Mutating a minibinder against a Bacteroides TonB-dependent receptor

The target is a TonB-dependent receptor from unclassified Bacteroides, possibly a single domain of it.

Target sequence: MAADDAKDKESATAKISISGTIIDETTGESLAGVSVSLEGTDRTVYTDFDGKFKFSGVAPGEYTIKTTFISYKAFSSKVNAEPNKKNALNVKLKSLAM

Starting minibinder: GIRLEYEIVEDLGAGISVDILRDLAREAIRRMLKSDEDIIIGKYRIGDYNIQVMVDKKLRVVVDAANKNDPNSVLRVKFRPVN

A model of the two together, with the target as the first chain:
Amino acid sequence: MAADDAKDKESATAKISISGTIIDETTGESLAGVSVSLEGTDRTVYTDFDGKFKFSGVAPGEYTIKTTFISYKAFSSKVNAEPNKKNALNVKLKSLAM
Amino acid sequence: GIRLEYEIVEDLGAGISVDILRDLAREAIRRMLKSDEDIIIGKYRIGDYNIQVMVDKKLRVVVDAANKNDPNSVLRVKFRPVN
Repeated sequence: MAADDAKDKESATAKISISGTIIDETTGESLAGVSVSLEGTDRTVYTDFDGKFKFSGVAPGEYTIKTTFISYKAFSSKVNAEPNKKNALNVKLKSLAM
Repeated sequence: GIRLEYEIVEDLGAGISVDILRDLAREAIRRMLKSDEDIIIGKYRIGDYNIQVMVDKKLRVVVDAANKNDPNSVLRVKFRPVN
């Protein structure tokens, strides 16, 4: 069965995604333009106009998601990215306004 | 210049005018029209305000302005081109 061995040995690392939505904790407003960083990588993305973000092509493992946004408190959370799970977060940010 | 309509999403005691934010939104759209990026973020400081501008490929803009000395002074405005 030599014909299949080379193909198996060239298998890429499993690629999954980490995604989420970011809202204002008090108003429920979807927050566009929130900076989301995936610690342990060089990757930073921003939320879209629906408050959604996505990191594609992520290897399985434990990561830390960090957010920064003008007039909002910084947020940090661990996420364990697994191939057969929905790797999605619901992030609620606290405004610095009282 | 580019004509924009706007919606004030949140205004909590802001002392910065929408006209200033509109100028930044126009610049963001001009940058997007020259770019291959899905979004562009611009950050500015005007007086006591920190300002963030986001634009996407559909030329939708959101501008967030926050007074660095008063967290209760914020203005969020959405802009888009007039058809």

All structures and binding effects here are computed estimates that only experiments could confirm.

The first step changes the binder's valine 9 to alanine and isoleucine 41 to valine. Val9, on strand 1, grazes target Glu29, while Ile41, on strand 2, rests against target Tyr46. The mutant is predicted to bind worse, so the starting design remains the running best. Val41 still reaches the tyrosine, but Ala9 has no lasting contact. Trimming both side chains may leave looser packing.

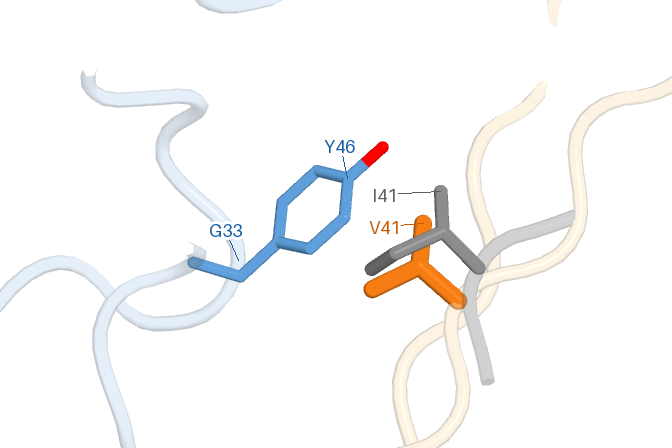
Isoleucine 41 to valine near target Gly33 and Tyr46, with the old side chain gray, the new one orange and target residues blue. Here and below, any dashes link polar atoms that lie close in one sampled model; the text follows the consensus of the predictions, so the two can differ.

Next, isoleucine 39 goes to valine and isoleucine 41 to methionine, both on strand 2. Ile39 has no steady target contact at this stage, and Ile41 leans on target Tyr46. Predicted affinity falls sharply, and the pair is dropped. The binder cannot be placed reliably, so contacts offer no explanation.

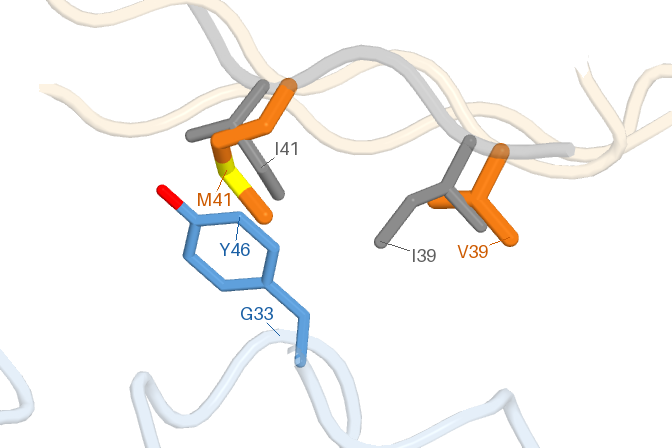
Isoleucine 41 to methionine and isoleucine 39 to valine, with target Gly33 and Tyr46.

Proline 71 to valine alters a binder loop residue that lies against target Leu96. The predicted effect is positive, and this becomes the running best. Val71 touches the same leucine. Its branched hydrocarbon may fit that partner more closely, or removing the proline ring may let the loop settle.

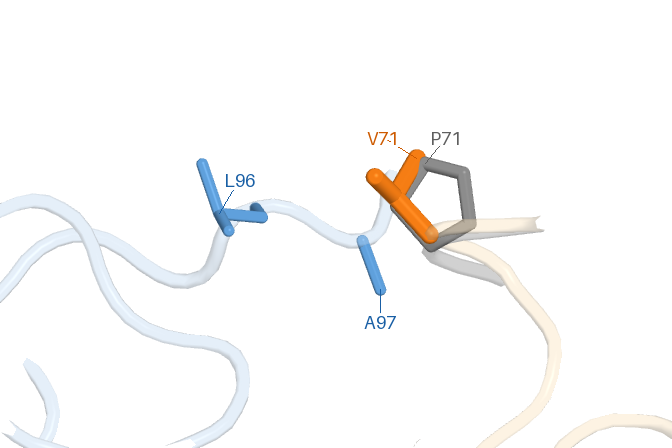
Proline 71 to valine, with target Leu96 and Ala97.

The following step pairs leucine 12 to arginine with glutamine 52 to histidine. Leu12, on strand 1, only brushes target Ala97, and Gln52, on strand 3, hydrogen-bonds to the backbone of target Gly33. This design is predicted to bind better, and both mutations are carried forward. Arg12 lies against Ala97, while His52 keeps the hydrogen bond and packs with target Gly33, Phe69 and Ile70. A ring that is both polar and flat plausibly suits a backbone group beside hydrophobic side chains, although either mutation could supply the gain.

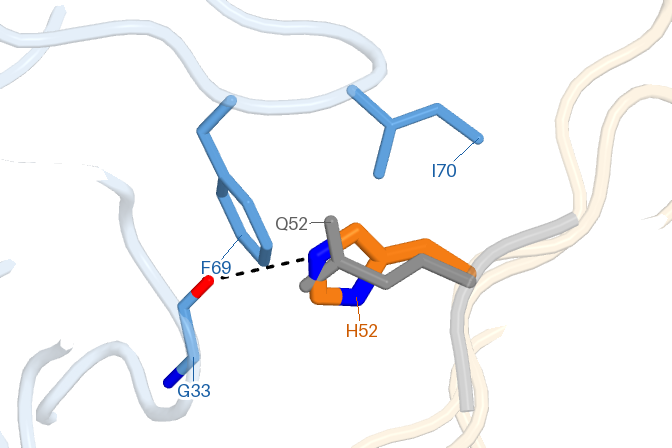
Glutamine 52 to histidine, with target Gly33, Phe69 and Ile70.

Aspartate 19 to glutamate comes with isoleucine 39 to leucine. Asp19, on helix 1, has no stable target contact, whereas Ile39 now sits against target Tyr46 and Asp48. The predicted effect is strongly negative, and neither is kept. Glu19 finds no partner, Leu39 contacts target Phe49 instead, and the binder's His52 loses its hold on target Gly33 and Phe69. Moving the side chain's branch point at position 39 may shift how the binder sits.

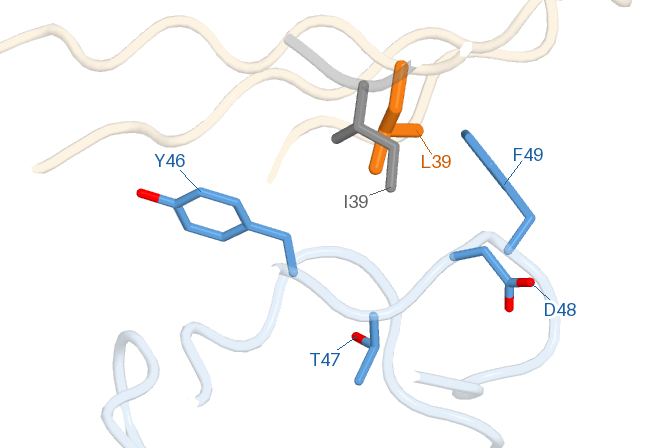
Isoleucine 39 to leucine, with target Tyr46, Thr47, Asp48 and Phe49.

Another step takes isoleucine 39 to threonine and aspartate 56 to valine. Ile39 contacts target Tyr46 and Asp48, and Asp56, on strand 3, skims target Phe49. The result is predicted to bind much worse and is set aside. No dependable binding arrangement emerges. Threonine is smaller and more polar than isoleucine, which may matter, but its effect cannot be separated from Val56's.

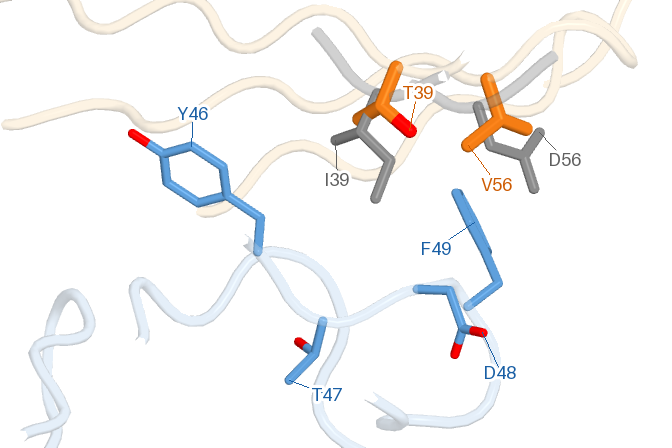
Isoleucine 39 to threonine and aspartate 56 to valine, with target Tyr46, Thr47, Asp48 and Phe49.

Arginine 12 to alanine and arginine 60 to asparagine follow. Arg12 lies on target Ala97, and Arg60, on strand 4, on target Phe49. Predicted affinity falls steeply, so both arginines stay. The model leaves the binder's position uncertain. Arginine can lay its long chain and flat, charged tip along an aromatic ring, which asparagine may be too short to imitate.

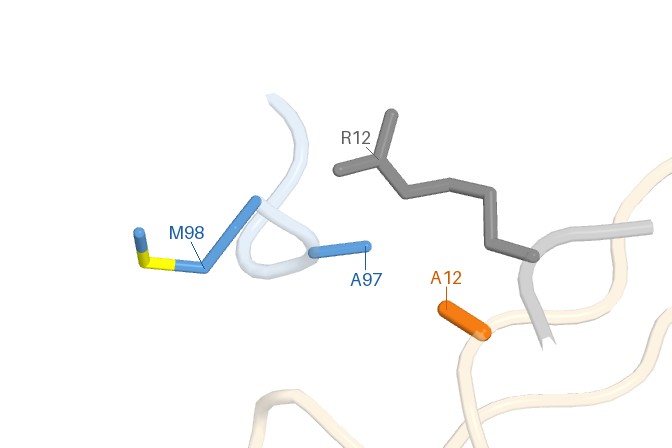
Arginine 12 to alanine, with target Ala97 and Met98.

Now glutamate 10 becomes arginine and lysine 43 becomes aspartate. These residues, on strands 1 and 2, both lack steady target contacts. Predicted affinity rises, making this the running best. Arg10 hydrogen-bonds to target Ser71 and Ser95 and rests on target Tyr72, while Asp43 remains unengaged. The binder's Arg12 stops packing on target Ala97, and its His52 on target Gly33. Arginine's reach and hydrogen-bond donors offer a likely explanation, though it is not tested without Asp43.

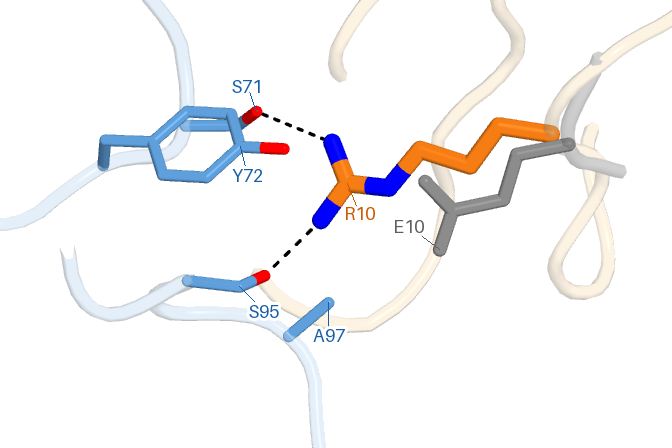
Glutamate 10 to arginine, with target Ser71, Tyr72, Ser95 and Ala97.

Arginine 60 to histidine is combined with lysine 78 to glycine. Both original residues touch target Phe49, and Lys78, on strand 5, also forms a salt bridge with target Glu29. The predicted effect is large and negative, and the pair is discarded. His60 still meets the phenylalanine, but Gly78 has no side chain to offer, and the binder's Arg10 loses its bonds to the target serines. The missing salt bridge probably contributes, and glycine may also loosen the strand.

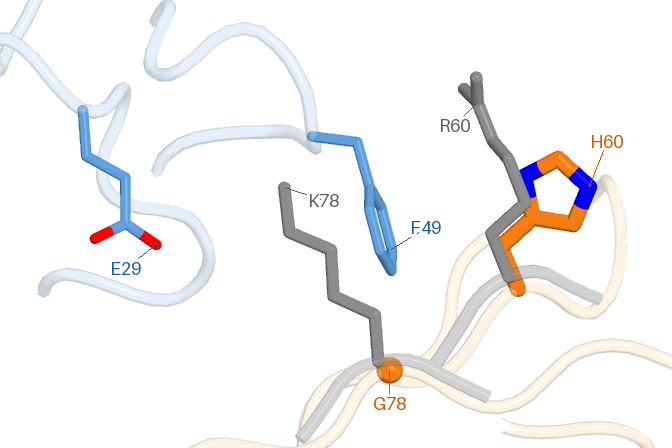
Arginine 60 to histidine and lysine 78 to glycine, with target Glu29 and Phe49.

Isoleucine 51 to valine shortens a strand 3 residue that only grazes target Ile70. Predicted affinity is essentially unchanged, and the running best keeps Ile51. Valine makes the same glancing contact, suggesting that the deleted carbon does little at the interface.

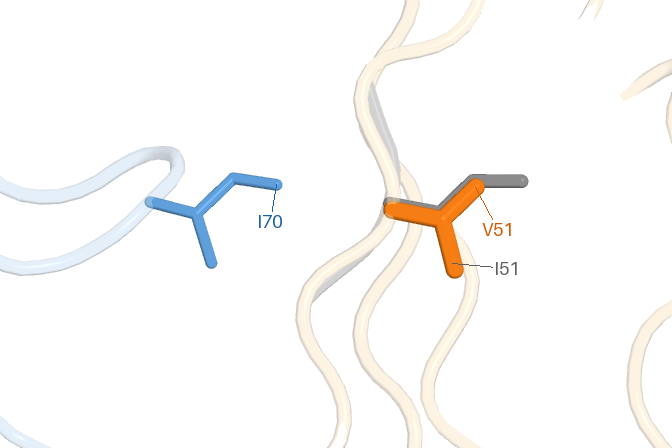
Isoleucine 51 to valine, with target Ile70.

The next mutations are methionine 54 to threonine and arginine 76 to tyrosine. Met54, on strand 3, covers target Ala32, Gly33 and Phe49. Arg76, on strand 5, packs and forms a salt bridge with target Glu29 and hydrogen-bonds to target Tyr72. This variant is predicted to bind far worse and is not retained. Thr54 keeps methionine's partners, but Tyr76 hardly reaches Glu29. Losing arginine's charge pairing and hydrogen bond is a plausible cause, although threonine may also fill its space less well.

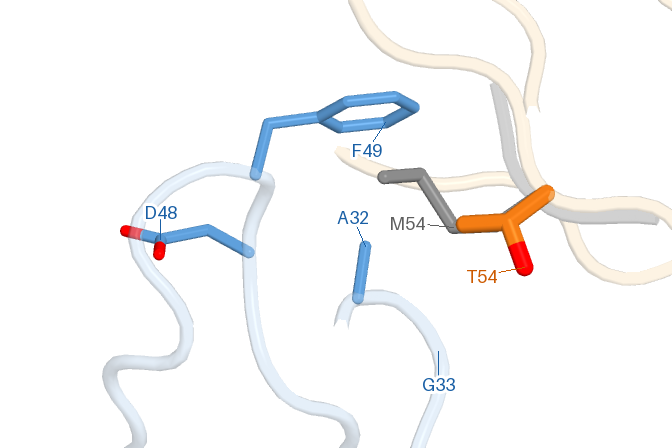
Methionine 54 to threonine, with target Ala32, Gly33, Asp48 and Phe49.

Valine 9 to leucine accompanies alanine 66 to glutamine. Val9 brushes target Glu29, and Ala66, on strand 4, sits against target Ile70. Predicted affinity falls, leaving the running best in place. Leu9 remains peripheral. Gln66 extends to target Ser71, while the binder's Arg10 loses its bond to that serine, so the larger side chain may be crowding it out.

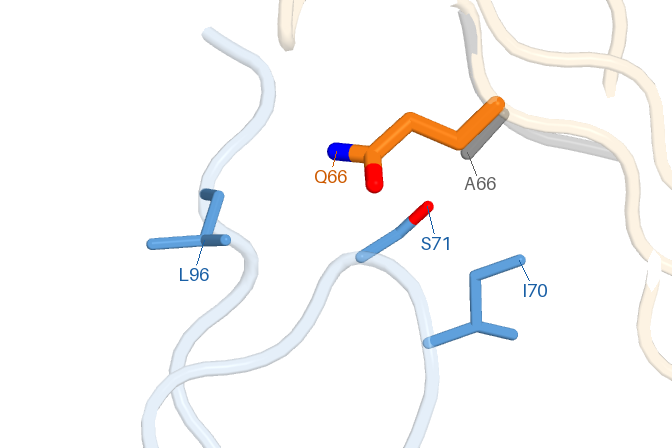
Alanine 66 to glutamine, with target Ile70, Ser71 and Leu96.

Aspartate 56 to arginine is then tried with valine 71 to isoleucine. Asp56 makes slight contact with target Phe49, and Val71 nestles against target Leu96. The predicted effect is strongly negative, and both are left behind. With no trustworthy model of the complex, the charge reversal at 56 and the added bulk at 71 both remain possible causes.

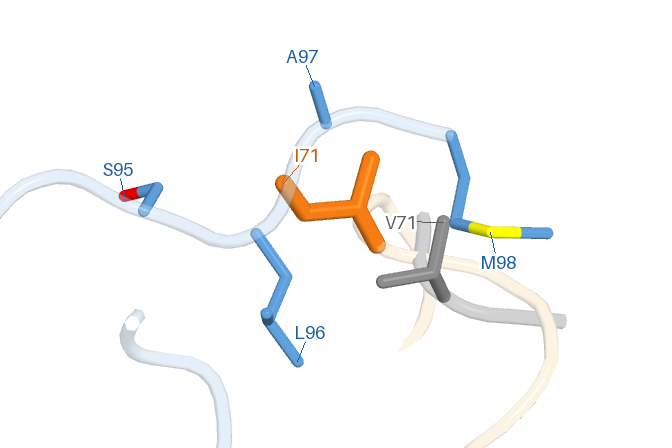
Valine 71 to isoleucine, with target Ser95, Leu96, Ala97 and Met98.

Histidine 52 goes to asparagine as valine 71 returns to proline. His52 bonds to the backbone of target Gly33 and packs with target Phe69 and Ile70, while Val71 touches target Leu96. Predicted affinity falls a long way, so His52 and Val71 stay. Pro71 still meets the leucine, but Asn52 retains only Ile70. Asparagine may be too short to span this site, and restoring proline presumably gives up the earlier gain as well.

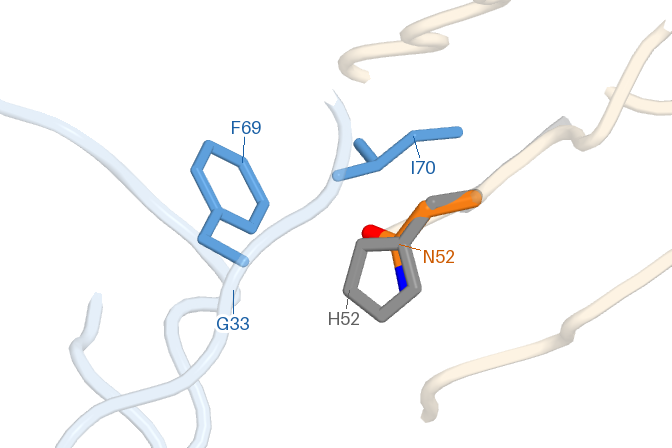
Histidine 52 to asparagine, with target Gly33, Phe69 and Ile70.

Alanine 66 to isoleucine is paired with arginine 76 to lysine. Ala66 contacts target Ile70, and Arg76 links target Glu29 and Tyr72. The design is predicted to bind worse and is passed over. Lys76 preserves the salt bridge but not the packing or the bond to Tyr72, suggesting that charge alone does not replace arginine. Ile66 reaches target Ser71, and the binder's Arg10 trades its serine bonds for a salt bridge with Glu29, again consistent with crowding at position 66.

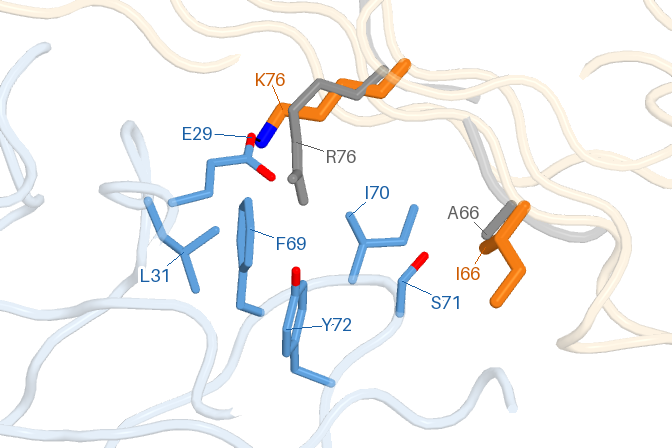
Arginine 76 to lysine and alanine 66 to isoleucine, with target Glu29, Leu31, Phe69, Ile70, Ser71 and Tyr72.

Isoleucine 41 to leucine and arginine 60 to valine replace residues lying on target Tyr46 and Phe49, respectively. Predicted affinity falls heavily, and the running best stands. The binder has no well-defined placement, so the cause is unclear, but hydrophobic character alone seems insufficient beside these rings.

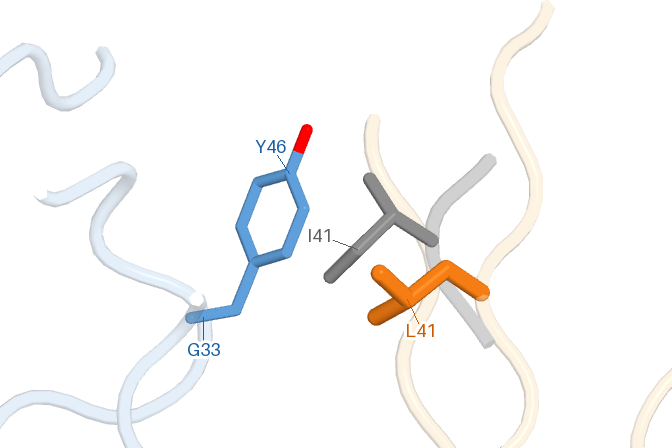
Isoleucine 41 to leucine, with target Gly33 and Tyr46.

On strand 4, aspartate 64 changes to glutamine and asparagine 67 to aspartate. Asp64 rests on target Ile70, while Asn67 has no persistent partner. The mutant is predicted to bind much worse and is not adopted. Asp67 stays unengaged, and Gln64 adds contact with target Phe69 and a hydrogen bond to the Ile70 backbone. However, the binder's Arg10 leaves the target serines for target Asp24, and its Val74 loses target Ala97. The local gains may cost more elsewhere than they provide.

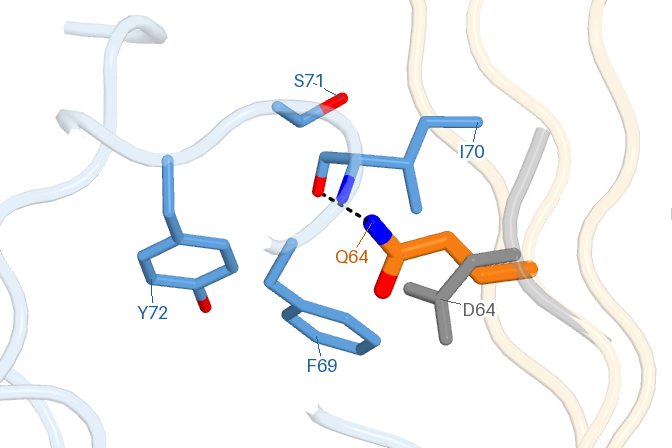
Aspartate 64 to glutamine, with target Phe69, Ile70, Ser71 and Tyr72.

Arginine 60 to methionine comes with arginine 76 to phenylalanine. Arg60 lies along target Phe49, and Arg76 engages target Glu29 and Tyr72. The predicted effect is strongly negative, and both arginines are retained. No convincing complex is modelled, but neither replacement is charged, and phenylalanine cannot reproduce Arg76's salt bridge or hydrogen bond.

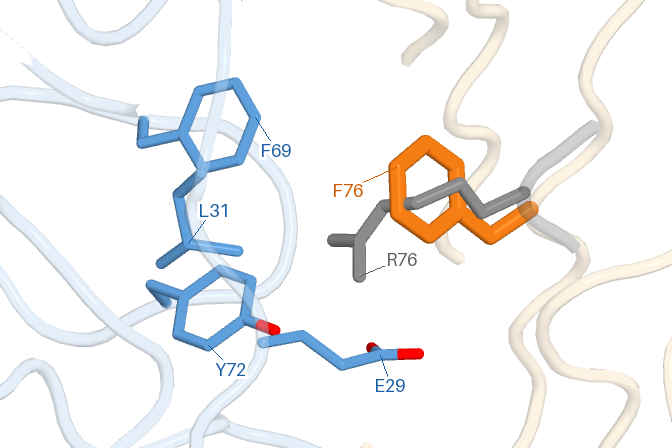
Arginine 76 to phenylalanine, with target Glu29, Leu31, Phe69 and Tyr72.

The overall best design carries glutamate 10 to arginine, leucine 12 to arginine, lysine 43 to aspartate, glutamine 52 to histidine and proline 71 to valine. It is predicted to bind far better than the start, with a confidently modelled interface.

Final sequence: GIRLEYEIVRDRGAGISVDILRDLAREAIRRMLKSDEDIIIGDYRIGDYNIHVMVDKKLRVVVDAANKNDVNSVLRVKFRPVN

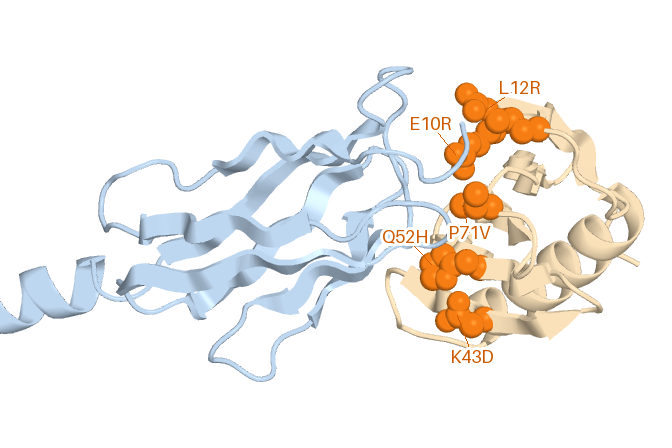
The final complex, with the target pale blue, the binder pale orange and side chains that differ from the start as orange spheres.

Against this target, the predictions favor long, positively charged binder side chains at several sites: Arg76 and Lys78 pairing with target Glu29, Arg60 lying on target Phe49, and Arg10 reaching target Ser71, Tyr72 and Ser95. They favor branched hydrophobic Ile39 and Ile41 at target Tyr46, Met54 and Val62 over target Ala32 and Phe49, and a polar ring, His52, between the target's Gly33 backbone, Phe69 and Ile70. Along the target's tail, the binder's Val71 and Val74 cover Leu96 and Ala97, while its Arg12 and Asn72 bond to the Met98 backbone.

The predictions disfavor reshaping the binder's isoleucines 39 and 41, replacing its arginines 60 and 76, removing Lys78, or enlarging Asp64 and Ala66 beside target Ile70. Those lessons come from paired mutations, and only Val71 shows a predicted gain in isolation. Across the steps, added contacts tend to be a poor trade when they coincide with the loss of the binder's hydrogen bonds from Arg10 or His52.